# Side-chain replacements in a nanobody against a bacterial addiction module antidote protein

The target was a bacterial addiction module antidote protein: MNHDTTPFDTAEYLKTPEDMANYLDACLEEDSGDGALVRAALNDIARAYGMTQIARDTGLGRESLYKAFGATGNPEFTTVMKVMRAIGLKLHASTR

The starting binder was a 122-residue nanobody: EVQLVESGGRLVRTGGSLRLSCAASGFTFSDFEMGWFRQAPGKEREVVAAIIPSGKSSWHADSVKGRFTISRDNAKNTVYLQMNSLKPEDTAVYYCAARYMPLSEDKPISYWGQGTQVTVSS

In silico complex, binder last:
């Protein structure tokens, strides 16, 4: 079929929590401050981890998660923190 | 109209070095995450390295960390893969790929090059 058009989907290559953390860190460094790249990274990470599992662990609906981290989403910070905790990621702050 | 054209693949000895280039056209290069992938005969295509749109941060597969370095020059619409300390296990067709980074309500957008052969002899 379309074997010459295999999608480049970063979610398919995020295999370990370390991969996910490194990817998020890179997008945090690149984000201009409006959160667009961070949201894109969280979308990729959530899909790599599994939206169904995140929904179970957070108590949030699957549709709500797809909306929150989709193109038009603007998730509350508490939603972001719940999802990050479910995936096993922690945020750290630095001056650099 | 979209093109990703890899170049620089050739035969090299174990321990050698090689630099791959991928020239991009037909899209806004600075909006795309870029990646290098490889496929050895009889194996599935695997990611080698990826780099965010600005070029300031990158990711490398464990098998190539410390040996390979991805970089990009947004002024030249080009992504590179510097390969050092080459091993026979690095023998593969290497593909350049681009992924649109901003989220969109449309389908995800990604593009692939046609590949360049790297052969590492013992």
């Amino acid at each position: 079929m379309n074997h010459d058009t295999t999608p480049f989907d970063t979610a398919e290559y995020l295999k370990t929590p370390e991969d996910m953390a490194n990817y998020l860190d890179a997008c945090l460094e690149e984000d201009s401050g409006d959160g667009a790249l961070v949201r894109a990274a969280l979308n990729d990470i959530a899909r790599a981890y599994g939206m169904t599992q995140i929904a179970r662990d957070t108590g949030l609906g699957r549709e709500s998660l797809y909306k929150a981290f989709g193109a038009t989403g603007n998730p509350e910070f508490t939603t972001v923190m719940k999802v990050m905790r479910a995936i096993g990621l922690k945020l750290h702050a630095s001056t650099r | 109209e979209v093109q990703l054209v890899e170049s620089g693949g050739r035969l090299v000895r174990t321990g050698g070095s090689l630099r791959l280039s991928c020239a991009a056209s037909g899209f806004t290069f600075s909006d795309f995450e870029m990646g290098w992938f490889r496929q050895a005969p009889g194996k599935e295509r695997e990611v080698v390295a990826a780099i965010i749109p600005s070029g300031k941060s990158s990711w490398h597969a464990d098998s190539v960390k410390g040996r390979f370095t991805i970089s990009r020059d947004n002024a030249k619409n080009t992504v590179y893969l510097q390969m050092n300390s080459l091993k026979p296990e690095d023998t593969a067709v290497y593909y350049c790929a681009a992924r649109y980074m901003p989220l969109s309500e449309d389908k995800p957008i990604s593009y692939w090059g046609q590949g360049t052969q790297v052969t590492v002899s013992s």

The site combined an N-terminal loop of the target with its neighbouring helices. Binder residues E33, F37, A97, R99, S110 and W112 gathered around target F8. CDR2 lay against target A26 and E30, while CDR3 reached across target Y23, L37 and D44 to the loop carrying A71.

All structures and binding outcomes here were computed, not measured. Numbering runs sequentially along each chain, without an antibody scheme, and replacements are always in the binder. Each variant was built on and compared with the best design so far, called the reference.

## I52N+R99Y+S104T

I52 rested on target A26 and E30, and S104 grazed target A71. R99 packed against target F8 and T10, hydrogen-bonded to T10 and Y23, and formed a salt bridge with D44. Think of I52N+R99Y+S104T as a large downgrade to predicted binding.

The variant could not be placed reliably on the target. Losing the arginine's charge pairing was a plausible cause, although I52N also removed a hydrophobic side chain.

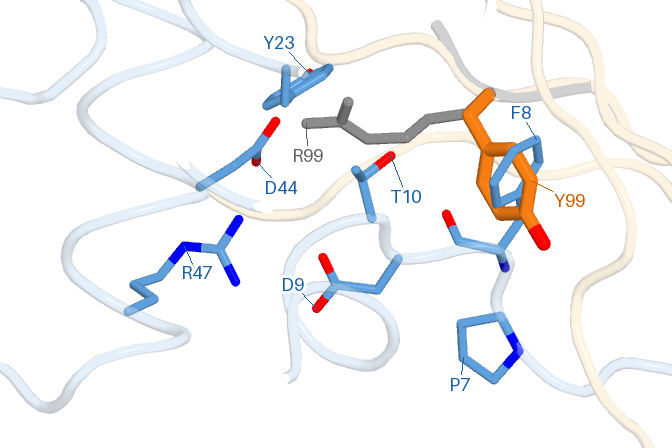
R99Y is overlaid on the reference pose near target F8, T10 and D44, with the old side chain gray, the new one orange and target residues blue. In every panel, a dashed line is a polar contact in that particular model; the text follows the consensus of the predictions, so the two can differ.

## P102Y

P102, in CDR3, had no lasting contact with the target. The model said P102Y strengthened the interface, and this variant became the reference.

The tyrosine settled against target A36 and L37. Its ring probably covered a hydrophobic piece of helix that the compact proline could not reach.

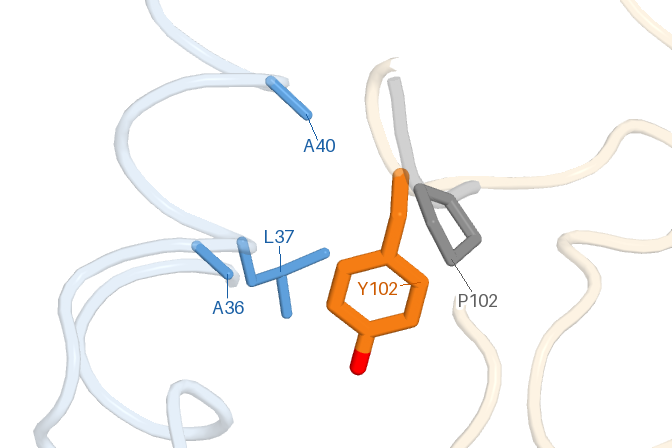
P102Y is shown with target A36, L37 and A40.

## W59M+Y102E

W59 in CDR2 leaned on target Y13, and Y102 covered target A36 and L37. With W59M+Y102E made, binding was expected to be poorer, so the reference stood.

M59 kept target Y13 and added L14 and D19, but E102 held only target A36, and binder L103 lost target R39. A carboxylate on a hydrophobic patch seemed the likelier liability, though losing the tryptophan ring may also have mattered.

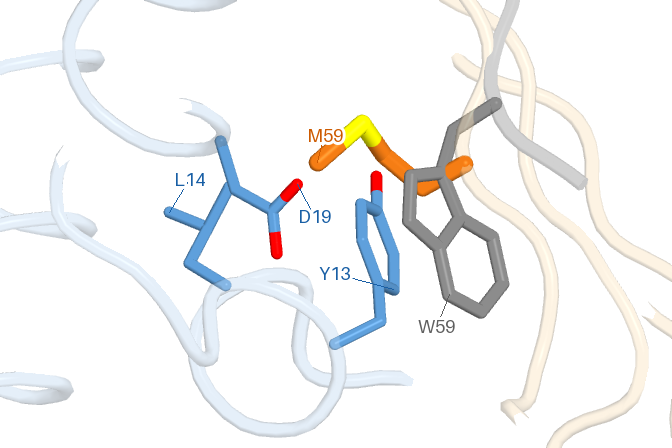
W59M is shown with target Y13, L14 and D19.

## A97P+L103Y

Within CDR3, A97 touched target F8, while L103 nestled among target R39, A40, N43, G70 and A71. Carrying A97P+L103Y, the binder formed a weaker predicted interaction than the reference did.

P97 still met target F8, but Y103 retained only target A71. The long, flat ring may have fitted poorly between helix and loop, and proline could also have strained the base of CDR3.

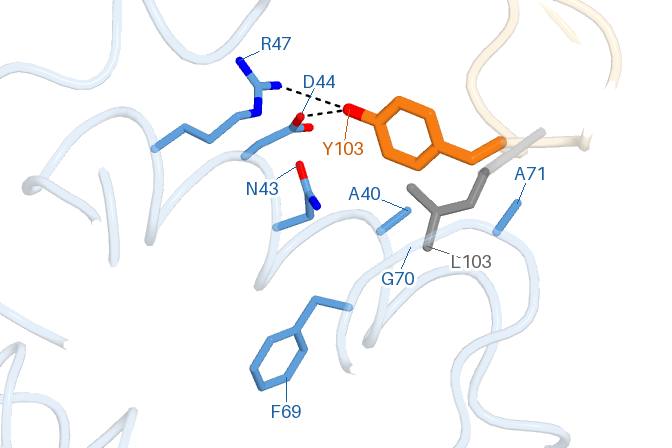
L103Y is shown with target A40, N43, G70 and A71.

## G35L+P53L+R99G

G35 in CDR1 just brushed target F8, and P53 in CDR2 lay against target E30. R99 engaged target F8, T10 and D44. Think of this combination as a severe setback for modelled binding.

No dependable pose emerged. Glycine removed the whole arginine side chain, and leucine at 35 may have crowded target F8, but the individual effects could not be separated.

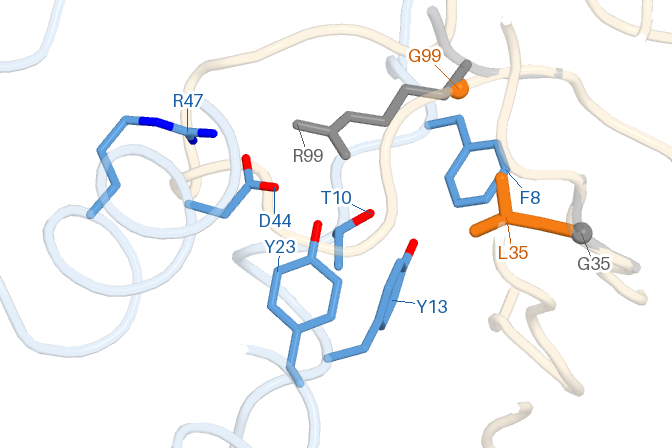
R99G and G35L are overlaid on the reference pose near target F8, T10 and D44.

## G35Y+A97R+R99F

G35, A97 and R99 all bordered target F8, the glycine only marginally, and R99 also bonded to target T10 and D44. The model said G35Y+A97R+R99F greatly weakened the interface.

Again the complex was too uncertain to read. Two small residues had become bulky beside target F8, which suggested crowding, and phenylalanine could supply neither of the arginine's polar interactions.

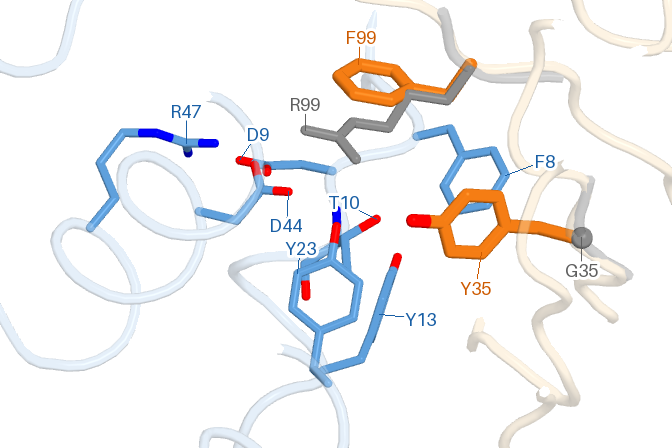
R99F and G35Y are overlaid on the reference pose near target F8, Y13 and D44.

## Y102M+L103Y

Y102 sat on target A36 and L37, and L103 spanned the surface from target R39 to A71. With both replaced, predicted binding was poorer.

M102 kept only target A36, Y103 scarcely reached target A71, and binder E105 lost target T72. Tyrosine at 103 had now shed contacts alongside two different replacements, suggesting that leucine's branched shape suited this spot better.

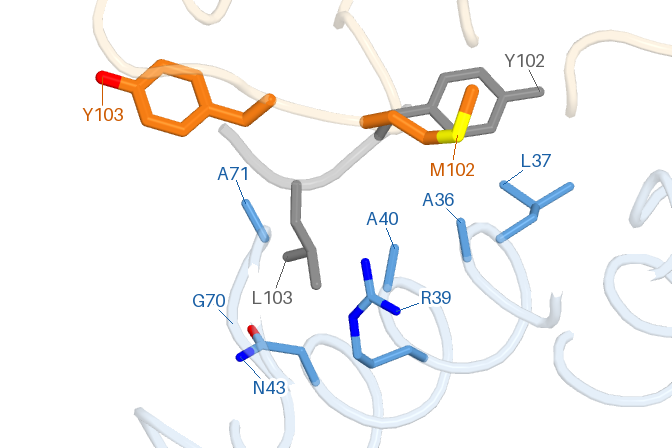
L103Y and Y102M are shown with target A36, L37, A40 and A71.

## E33W+S110Y

E33 in CDR1 touched target F8 and hydrogen-bonded to T10, while S110 in CDR3 only skimmed target P7 and F8 in this reference. Carrying E33W+S110Y, the binder was predicted to hold the target more weakly.

W33 contacted target F8, T10, Y13 and Y23, with its hydrogen bond now going to Y23. Y110 found no stable partner, and CDR2 lost contacts with target A26 and E30. The large indole may have won its local packing by displacing the neighbouring loop.

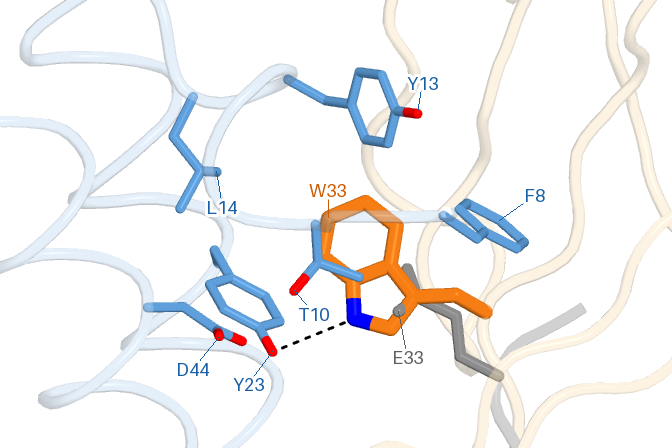
E33W is shown with target F8, T10, Y13 and Y23.

## E33S+S57L+L103S

E33 bonded to target T10, S57 in CDR2 lightly touched target A26, and L103 lay between the target's A40 helix and A71 loop. Think of these three replacements as a step down in computed binding.

L57 reached target N22 and Y23, and binder W59 added target L14 and Y23. However, S33 lost the hydrogen bond, S103 hardly met target A71, and packing on target A26, E30 and T72 was lost elsewhere. The serines were probably too short to do their predecessors' work.

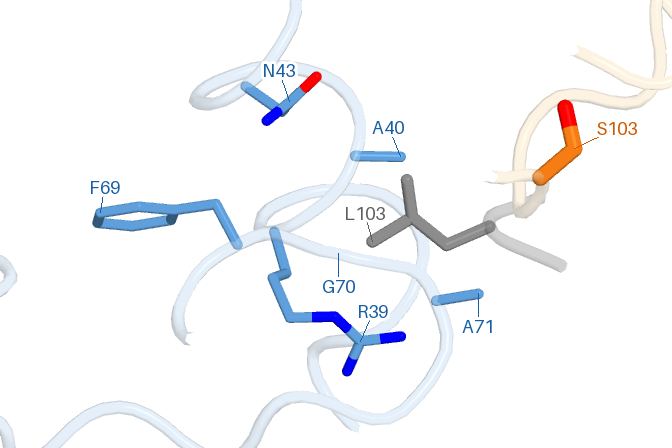
L103S is shown with target R39, A40, N43 and A71.

## S54R+P108I

S54 in CDR2 held target E30 through packing and both side-chain and backbone hydrogen bonds. P108 in CDR3 made no consistent contact. The model said S54R+P108I strengthened the interface, and the pair joined Y102 in the reference.

I108 packed against target P7 and D9. R54 gave up the side-chain hydrogen bond but kept the backbone one, and binder G55 and K56 gained backbone bonds to target E30. Either the isoleucine's reach or the rearranged CDR2 could have outweighed the packing lost by binder P53 and E105.

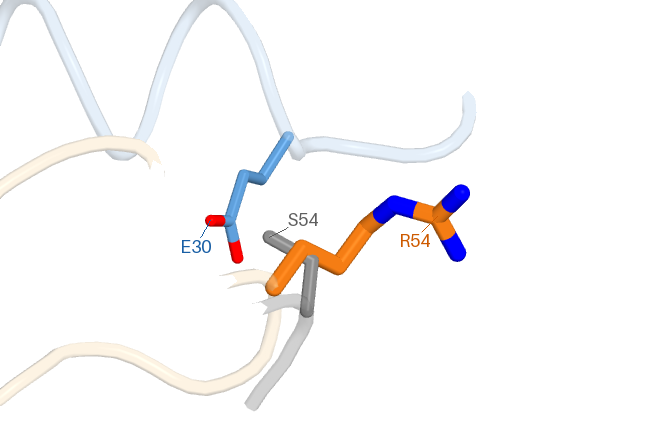
S54R is shown with target E30.

## P53L+R54S+D106G

P53 now only grazed target E30, which R54 held by packing and a backbone bond. D106 in CDR3 lay on target G70 and A71 and hydrogen-bonded to the A71 backbone. With P53L+R54S+D106G made, binding was expected to be better, and this variant became the reference.

L53 packed against target E30 and L37, and S54 recovered its side-chain bond to E30. CDR2's backbone bonds to that residue disappeared, and G106 made no steady contact. Extra hydrophobic cover for target L37 may have paid for those losses, or glycine may have relaxed CDR3.

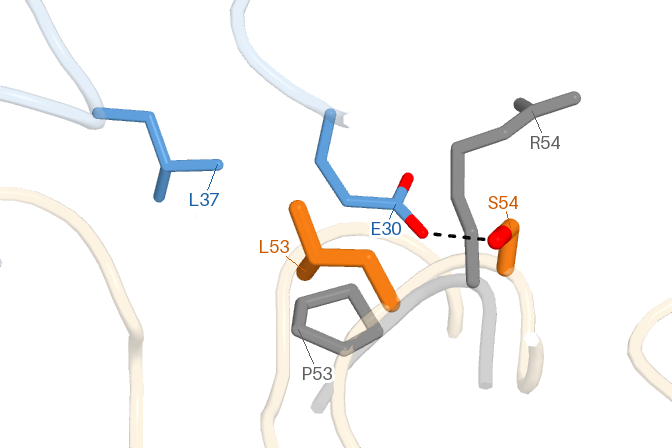
R54S and P53L are shown with target E30 and L37.

## E33L

E33 packed against target F8 and T10 and hydrogen-bonded to the threonine. Carrying E33L, the binder formed a weaker modelled interaction than the reference.

Leucine kept target F8 but lost T10. Binder W59 also left target Y13, although CDR2 made small gains elsewhere. Tryptophan, serine and leucine at 33 had all forfeited the bond to target T10, and this single replacement gave the clearest sign that it mattered.

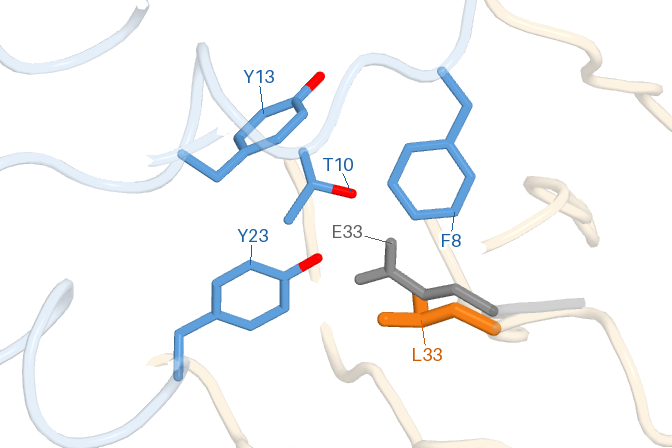
E33L is shown with target F8, T10, Y13 and Y23.

## S54T+Y102H

S54 hydrogen-bonded to target E30, and Y102 rested on target A36 and L37. Think of S54T+Y102H as a major downgrade to predicted binding.

T54 kept its bond and added contacts with target E30, whereas H102 barely reached target A36. That pointed to the smaller, more polar histidine, which lost target L37 just as glutamate and methionine had. The contacts did not fully explain the size of the drop.

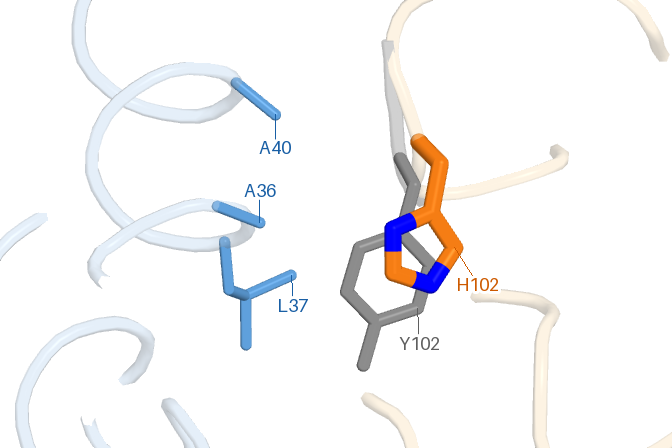
Y102H is shown with target A36, L37 and A40.

## K56R+W59L+M101H

K56 in CDR2 hovered beside target E29 and E30, W59 touched target Y13, and M101 in CDR3 lay against target Y23 and L37. The model said this combination sharply weakened the interface.

The contacts looked richer nonetheless. R56 formed a salt bridge with target E29, L59 kept target Y13, and H101 hydrogen-bonded to target Y23 and the L37 backbone while touching A40 and A41. Binder E33, however, left target F8 and approached the like-charged D44, and binder L53 lost target E30. That repulsion, or burial of a polar ring, may have cost more than the new bonds returned.

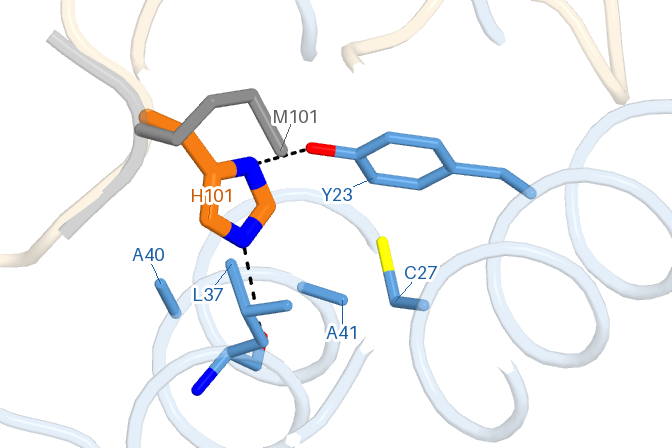
M101H is shown with target Y23, L37, A40 and A41.

## R99Y

R99 packed against target F8, bonded to T10 and paired with D44, despite the positive target R47 nearby. With R99Y made alone, binding was expected to be far poorer.

No trustworthy pose remained, so this replacement was enough to reproduce the collapse seen in the first variant. A rigid, neutral ring presumably could not stand in for a flexible chain ending in a positive charge.

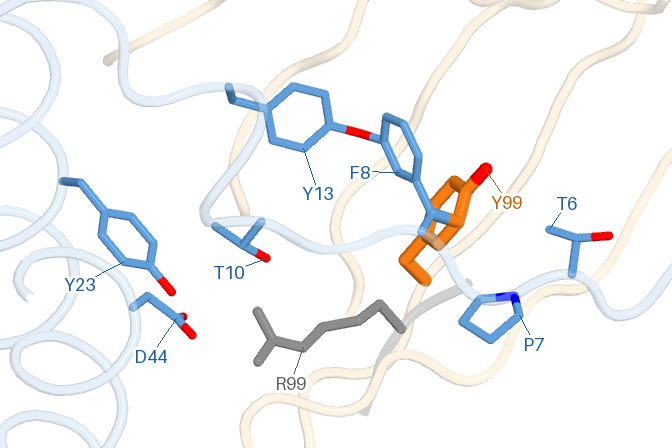
R99Y is shown with target F8, T10, Y23 and D44.

## A98D

A98, at the base of CDR3, made only glancing contact with target F8. Carrying A98D, the binder formed a much weaker predicted interaction than the reference.

D98 touched the target just as lightly, and binder E33 lost its packing on target T10, which hardly explained so large an effect. This position usually faces into the nanobody fold, where a buried charge could have disturbed the support for CDR3.

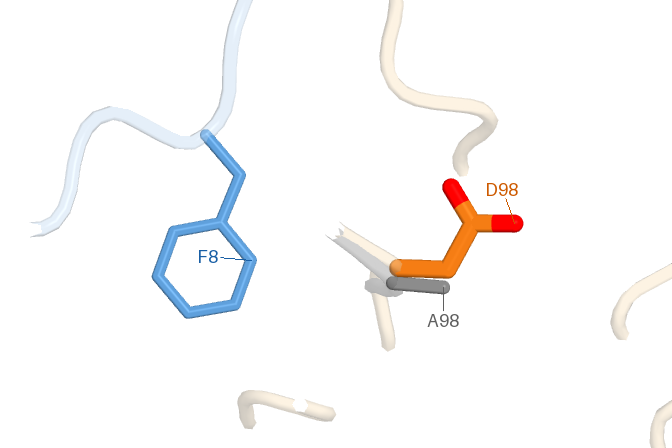
A98D is shown with target F8.

## R99H+S104R

R99 linked target F8, T10 and D44, while S104 in CDR3 sat at the edge of target A71. The model said R99H+S104R weakened the interface, and the reference stayed.

H99 preserved the packing on target F8 and the bond to T10, but lost the salt bridge. R104 remained peripheral, and binder R45 picked up target D4. Keeping part of the arginine's role may explain why this variant suffered less than those with tyrosine, phenylalanine or glycine at 99.

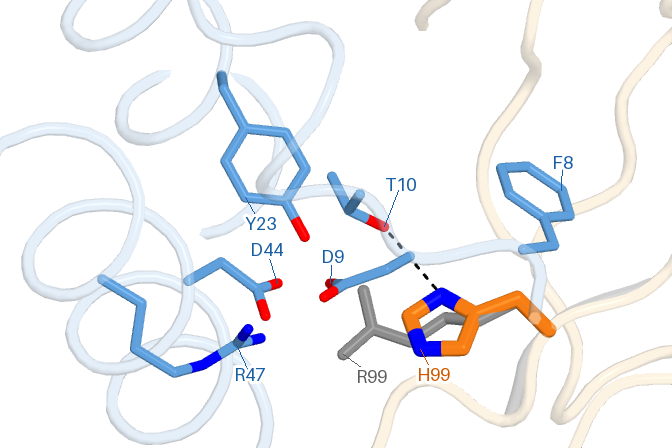
R99H is shown with target F8, T10, D44 and R47.

## The design carrying P53L+P102Y+D106G+P108I

The best design came from the P53L+R54S+D106G variant, which inherited Y102 and I108, and its predicted binding was far better than that of the start.

Its sequence was: EVQLVESGGRLVRTGGSLRLSCAASGFTFSDFEMGWFRQAPGKEREVVAAIILSGKSSWHADSVKGRFTISRDNAKNTVYLQMNSLKPEDTAVYYCAARYMYLSEGKIISYWGQGTQVTVSS

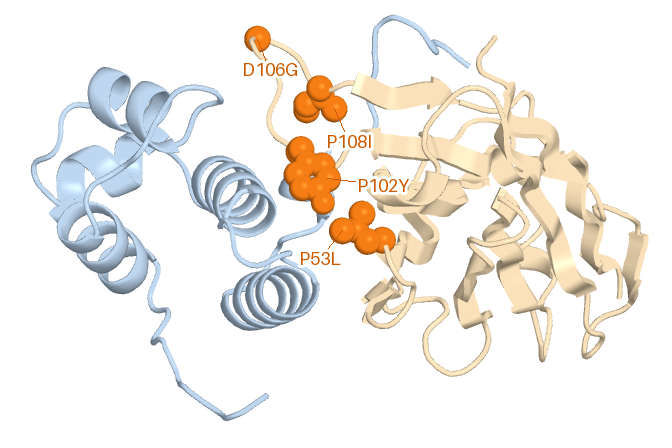
The whole complex is shown with the target pale blue, the binder pale orange and the side chains that differ from the start as orange spheres.

## What this target wants from a binder

The predictions favored a close enclosure of target F8, lined by binder F37, A97, S110 and W112, with two polar anchors alongside. Arginine at 99 paired with target D44, and both it and glutamate at 33 hydrogen-bonded to target T10. Single replacements supported the importance of each.

Around that centre they favored well-fitted hydrophobic side chains, most clearly tyrosine at 102 on target A36 and L37. Combined replacements gave less direct support for leucine at 53 and methionine at 101 near target L37, leucine at 103 between helix and loop, and isoleucine at 108 against target P7 and D9. Serine and arginine at 54 each engaged target E30 in an improved variant.

The predictions disfavored losing either anchor, placing an acid at 98 or putting glutamate or histidine at 102. Bulk at 35 and 97, histidine at 101, and tyrosine or serine at 103 appeared only in poorer variants, though always with other changes. Added contacts generally did not rescue a variant that had disturbed the anchors or the hydrophobic fit of CDR3.